Designing a nanobody against a Eubacteriales anti-sigma factor antagonist

Target, an anti-sigma factor antagonist from Eubacteriales: MLLKKDRRGSGLGSLEIKKQRNILIVSIYGEFDLSAADYCRRDIDQKMREYGAKHILFDLDGVTFIDSSGLGVILGRYRKVTEQGGKVAISNASPKILRILELAGLSRLISIYPDASNALRQLA

Starting nanobody (VHH): QVQLQESGGGLVQAGGSLRLSCVASGRNFEDLIMVWFRQAPGKERKFVAAIRDTRTAYAESVKGRFTISRDNAKNTVHLQMNSLKPEDTAVYYCHSFDRETYESYWGKGTQVTVSS

Here is the predicted structure of the unmutated complex.
Amino acid sequence: MLLKKDRRGSGLGSLEIKKQRNILIVSIYGEFDLSAADYCRRDIDQKMREYGAKHILFDLDGVTFIDSSGLGVILGRYRKVTEQGGKVAISNASPKILRILELAGLSRLISIYPDASNALRQLA
Amino acid sequence: QVQLQESGGGLVQAGGSLRLSCVASGRNFEDLIMVWFRQAPGKERKFVAAIRDTRTAYAESVKGRFTISRDNAKNTVHLQMNSLKPEDTAVYYCHSFDRETYESYWGKGTQVTVSS
């Protein structure tokens, strides 16, 4: 059976991308794992070009789980955006997710804010 | 391309139960990630629960009280809400995400009010 086979894992993470000024706001809900990483990476890259955004805010308010694949999406976009002179920020990480971000070393590279309003102000 | 319509909201006393439904129109319902969100007055929308196939995820604040399920024959997703608290008062939105097109769709919401 080859039709509708999902070869990219569970796919439970929901994604929403919108723009405010020159900032792309990427909201992930649920599990940010291998399956979500594939479509998140592609959609972010497409929307950055389509909308002409310069900066990225990752809003993690609904993230219930993140693994190395999800972390890789964030790091990959960080490198790509900063190479072009943009900034990346994270907002609304739960205590569990924040601890994972700190252990993975992302907090030394990417500013993390308690809410999106603070993050958007600092990215402006 | 996909239209979502929620139902089942209303006024209920604390400790009570409600069952929300969301009917999706359009193709490929089986491939959609279906999600419930809620938004209290003056606050950002918050994730409640998601389902794809038989796999589910829940926000910590609703685990053990809410159950998401789907009925592919009726293109419907349900949210069974038990042991309701005043803090659950919100407009509940159905959301679908298509992993092939990266498109997301939102319903117009249904009000849930939990009185103490």

The starting site spans the target's S10–E16 stretch, Y29–E31, D61–T64 and the helix carrying Y39 and D43. The nanobody meets it with all three CDRs and several framework residues. Numbering runs sequentially along each chain and follows no antibody scheme. All structures and effects on binding here come from computation, and none has been measured. Mutations are always in the nanobody, and each variant is built on and compared with the incumbent, the best design so far.

R55Q with A57P, both in CDR2, is predicted to weaken binding greatly. In the starting design, R55 touches target S10 and forms a salt bridge with target E31, while A57 grazes target L12 and T64. The variant cannot be placed reliably. Glutamine gives up the charge and proline constrains the backbone, so either could be responsible.

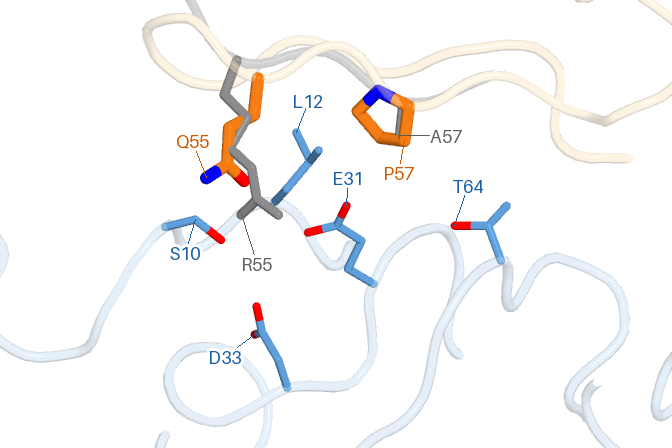
R55Q and A57P laid onto the earlier pose near target S10, L12, E31 and T64, with old side chains gray, new ones orange and target residues blue. These views use one predicted model apiece and draw its polar contacts as dashes; the discussion ignores those that don't recur across predictions.

F97L and S104T in CDR3 are together predicted to destabilize the complex severely. F97 rests against target L15 and Y39, whereas S104 only brushes target L15. No dependable pose emerges. Loss of the aromatic ring is a plausible cause, though the mutations are not separated.

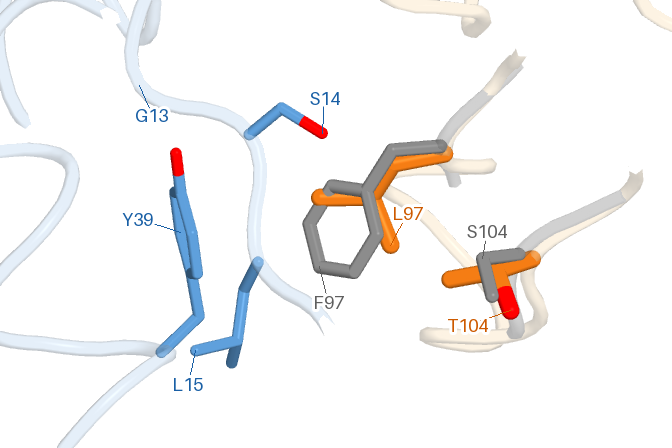
F97L and S104T overlaid on the earlier pose beside target S14, L15 and Y39.

Combining A57T in CDR2 with E103R in CDR3 is predicted to strengthen binding greatly. Unlike the small alanine, T57 fits against target L12, E31 and T64 and hydrogen-bonds to that T64. Position 103 has no lasting target contact before or after. Nanobody R52 gains a hydrogen bond to the target G11 backbone, while nanobody R45 loses its salt bridge with target E16 and nanobody H95 its hydrogen bond to target S14. The contacts point to threonine, but E103R may also contribute. Both mutations enter the incumbent.

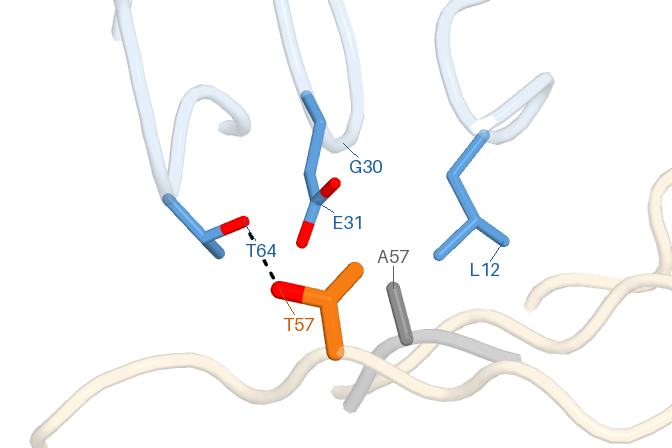
A57T among target L12, G30, E31 and T64.

T57V is predicted to weaken binding sharply. Valine has nearly the shape of threonine, but a methyl replaces the hydroxyl, and the model loses a reliable pose. This suggests that the hydrogen bond to target T64 matters and that filling the space is not enough.

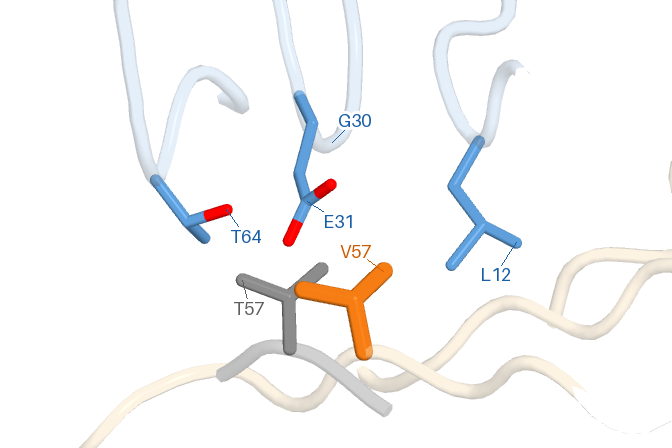
T57V beside target L12, E31 and T64.

For R52T with F97T, the prediction is a much less stable complex. R52 in CDR2 hydrogen-bonds to the backbone of target S10 and G11, and F97 covers target S14, L15 and Y39. The variant's placement is uncertain. Threonine probably lacks the reach for the first role and the surface for the second.

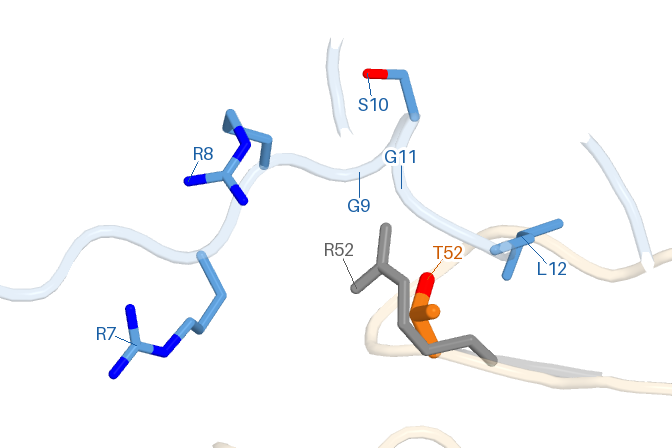
R52T by the target loop containing S10, G11 and L12.

R55Y together with R99D is predicted to destabilize the complex substantially. Y55 retains contact with target L12 but loses arginine's salt bridge to target E31 and hydrogen bond to the target S10 backbone. In CDR3, D99 turns a few glancing contacts into a salt bridge with target R7 and firmer contact with target Y39. Meanwhile nanobody I33 leaves target L12, and nanobody R52 loses its bond to the target S10 backbone. The new charge pair apparently cannot offset a looser hold on the loop.

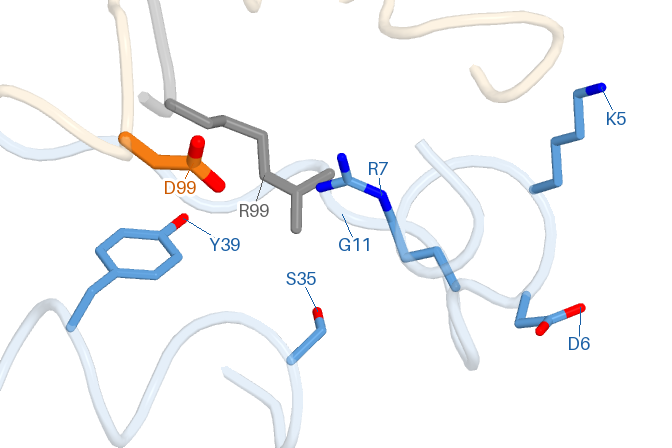
R99D near target R7, G11, S35 and Y39.

T57D paired with F97V is predicted to weaken binding considerably. No trustworthy pose is found. Aspartate would put a negative charge beside target E31, and valine offers target L15 and Y39 much less surface than phenylalanine. Either or both may account for the loss.

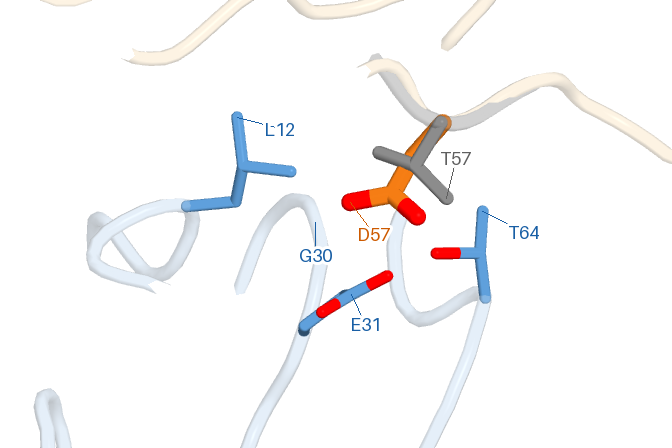
T57D laid onto the earlier pose near target L12, E31 and T64.

R99Q alone is predicted to destabilize the complex strongly. The variant has no reliable placement, although R99 only skims target D6, R7, G11, S35 and Y39. Such light contacts do not explain the result.

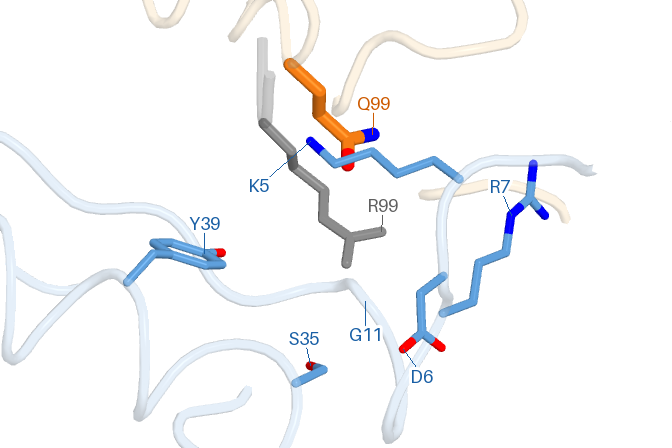
R99Q overlaid on the earlier pose near target D6, R7, S35 and Y39.

With R55D, binding is predicted to weaken markedly. The mutation removes the arginine that touches target S10 and L12 and pairs with target E31, and the pose becomes uncertain. Aspartate could repel that glutamate and has little nonpolar surface to offer the leucine.

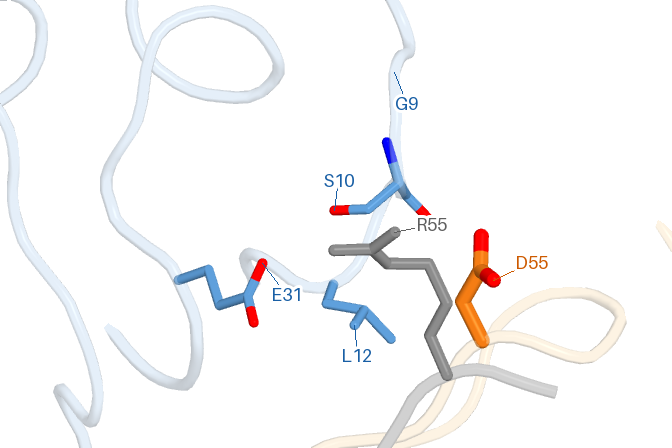
R55D beside target S10, L12 and E31.

I51Y in CDR2 is predicted to leave the complex far less stable. I51 has only a marginal contact with target L12, and the tyrosine variant cannot be positioned with confidence. The contacts give no clear reason, though a bulky ring might disturb the base of CDR2.

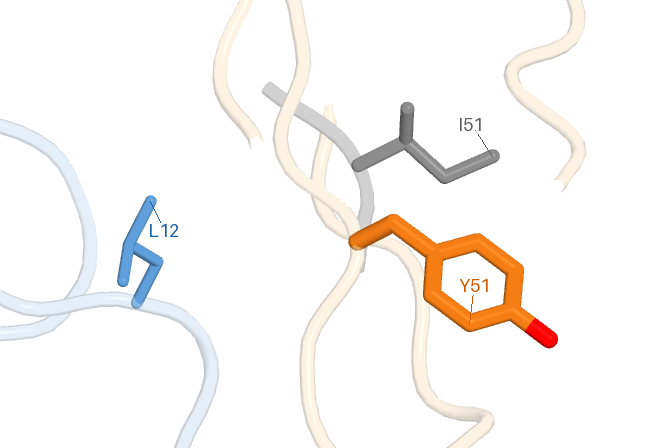
I51Y near target L12.

I33S in CDR1, combined with I51M, is predicted to weaken binding by a wide margin. S33 trades isoleucine's hydrophobic contact with target L12 for a hydrogen bond to the target G11 backbone, while nanobody R52 loses its own bond to that backbone. M51 grazes target L12 as I51 does. The exchange at position 33 looks the likelier cause, but it is not isolated.

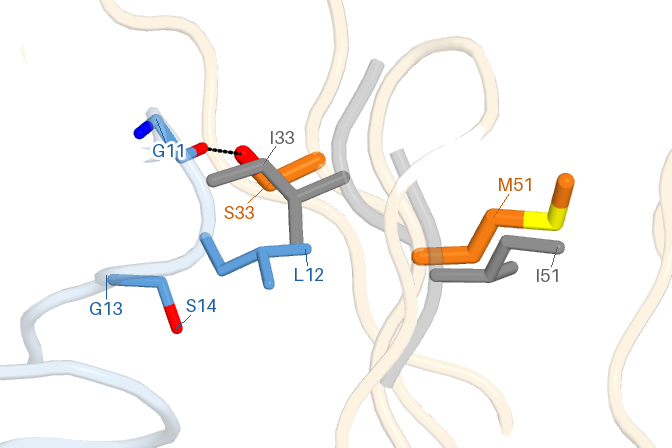
I33S and I51M by target G11, L12 and G13.

A50M in CDR2 is predicted to destabilize the complex heavily. Alanine lies just within reach of target L12, and methionine yields no dependable pose. There may be too little room here for a long side chain.

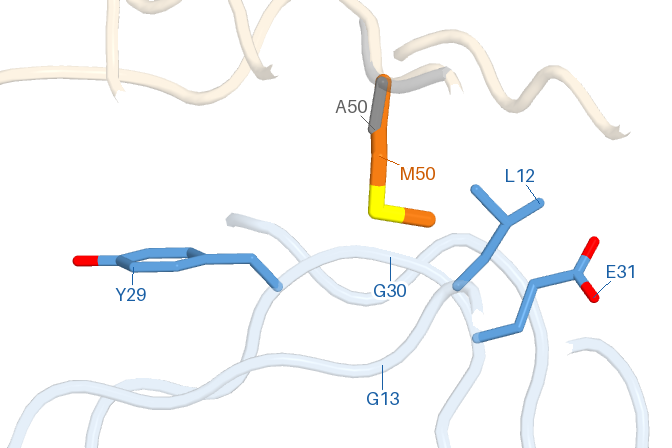
A50M laid onto the earlier pose among target L12, G13, Y29 and E31.

R55I with Y102G is predicted to strengthen binding. I55 stays against target S10 and L12, giving up the backbone hydrogen bond and the salt bridge with target E31. In CDR3, G102 loses tyrosine's contact with target Y39 and only brushes target D43. In the framework, E44 moves away from the like-charged target D115, and F47 loses a backbone hydrogen bond to target D61. These mostly lost contacts do not readily explain the gain, but they suggest that the E31 salt bridge is dispensable when a branched hydrophobic residue covers the loop. Both mutations pass into the incumbent.

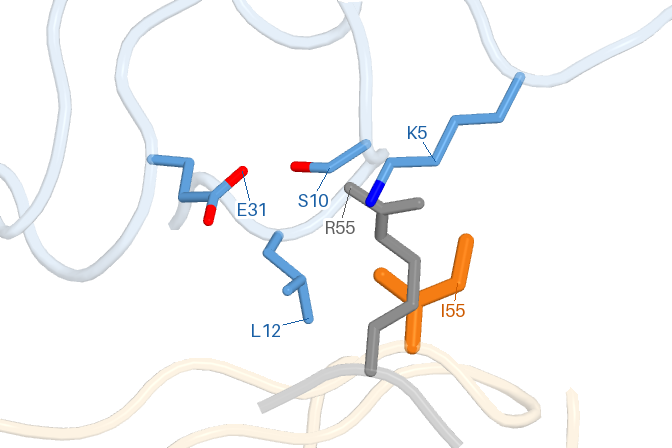
R55I beside target S10, L12 and E31.

I33M is predicted to weaken binding drastically. Isoleucine sits against target L12, and with methionine the model finds no reliable pose. Since both are hydrophobic, the compact, branched shape may be what this position needs.

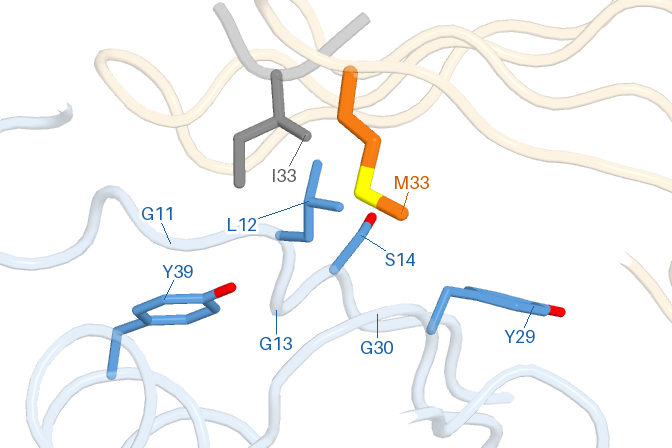
I33M near target G11, L12, G13 and Y39.

A large destabilization of the complex is predicted for F97W with R99G. In the incumbent, F97 contacts target S14, L15 and Y39, and R99 also leans on that Y39. The variant's pose is uncertain. Tryptophan may be too large, or glycine may remove contact and loosen CDR3.

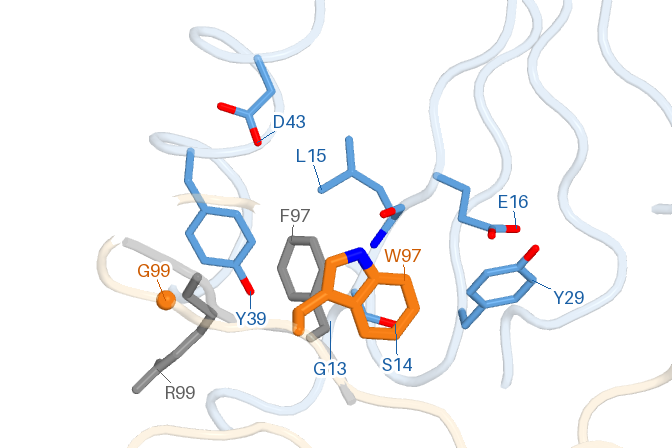
F97W and R99G overlaid on the earlier pose near target S14, L15 and Y39.

I33E plus R52Q is predicted to make binding much weaker. The variant cannot be placed with confidence. Glutamate would bring a charge against the nonpolar target L12, while the shorter, neutral glutamine may fail to reproduce arginine's bonds to the target S10 and G11 backbone.

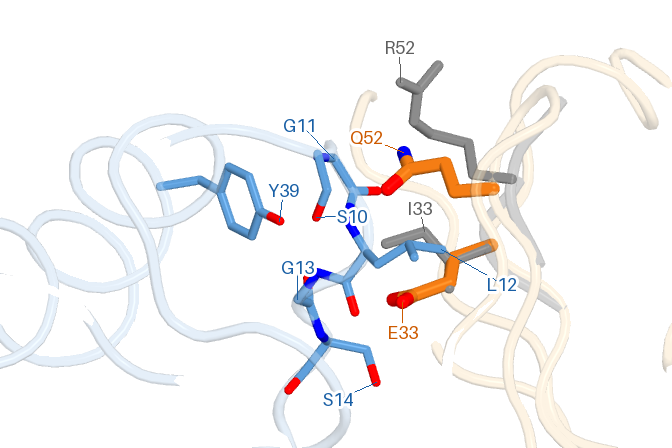
I33E and R52Q laid onto the earlier pose by target S10, G11 and L12.

G102H is predicted to stabilize the complex. Where glycine scarcely reaches target D43, histidine lies against target Y39 and D43 and hydrogen-bonds to the aspartate. A polar ring plausibly suits this mix of aromatic and acidic neighbors. Framework E44 gains a hydrogen bond to the target A116 backbone, though it again approaches target D115, and framework K46 gains one to target N92. Nanobody T57 loses contact with target E31, as does nanobody R99 with target Y39. H102 joins the incumbent.

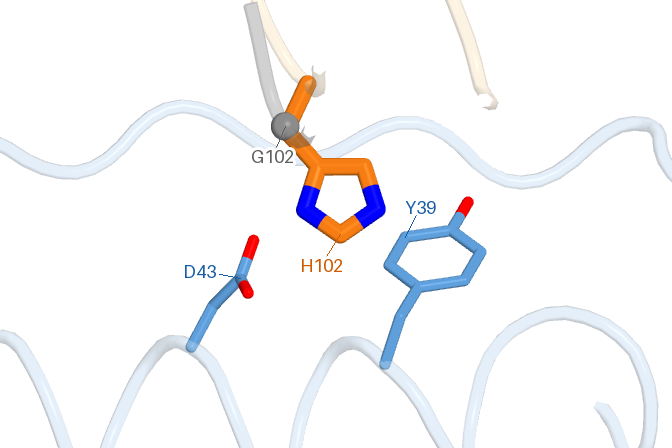
G102H beside target Y39 and D43.

The best design overall carries R55I, A57T, Y102H and E103R. It has a confidently modelled interface and is predicted to bind far more strongly than the starting nanobody.

Final nanobody: QVQLQESGGGLVQAGGSLRLSCVASGRNFEDLIMVWFRQAPGKERKFVAAIRDTITTYAESVKGRFTISRDNAKNTVHLQMNSLKPEDTAVYYCHSFDRETHRSYWGKGTQVTVSS

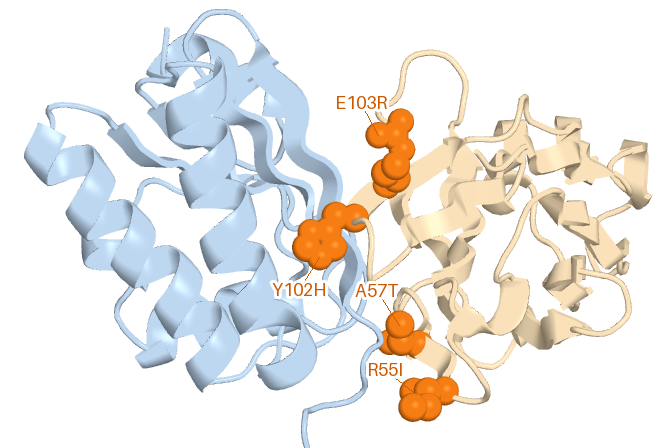
The whole final complex, with the target pale blue, the nanobody pale orange and side chains that differ from the start as orange spheres.

The predictions favor a nanobody that holds the target's S10–L12 loop with branched side chains at I33, I55 and T57, and with R52 donating hydrogen bonds to its backbone. Position 57 appears to need a hydroxyl for target T64. In CDR3, they favor phenylalanine at 97 against target S14, L15 and Y39, a hydrogen-bonding ring such as histidine at 102 for target Y39 and D43, and arginine retained at 99 despite its few contacts. The framework completes the modelled interface, although these positions are never varied: F37 and F47 lie against target Y29, K46 pairs with target D61, and W106 hydrogen-bonds to target E16.

The predictions disfavor acidic residues near target E31, extra bulk at nanobody positions 50 and 51, and replacing I33 even with another hydrophobic residue. Every variant that alters R52 or F97 also fares poorly, though each carries a second mutation, so the evidence for keeping those two is less direct.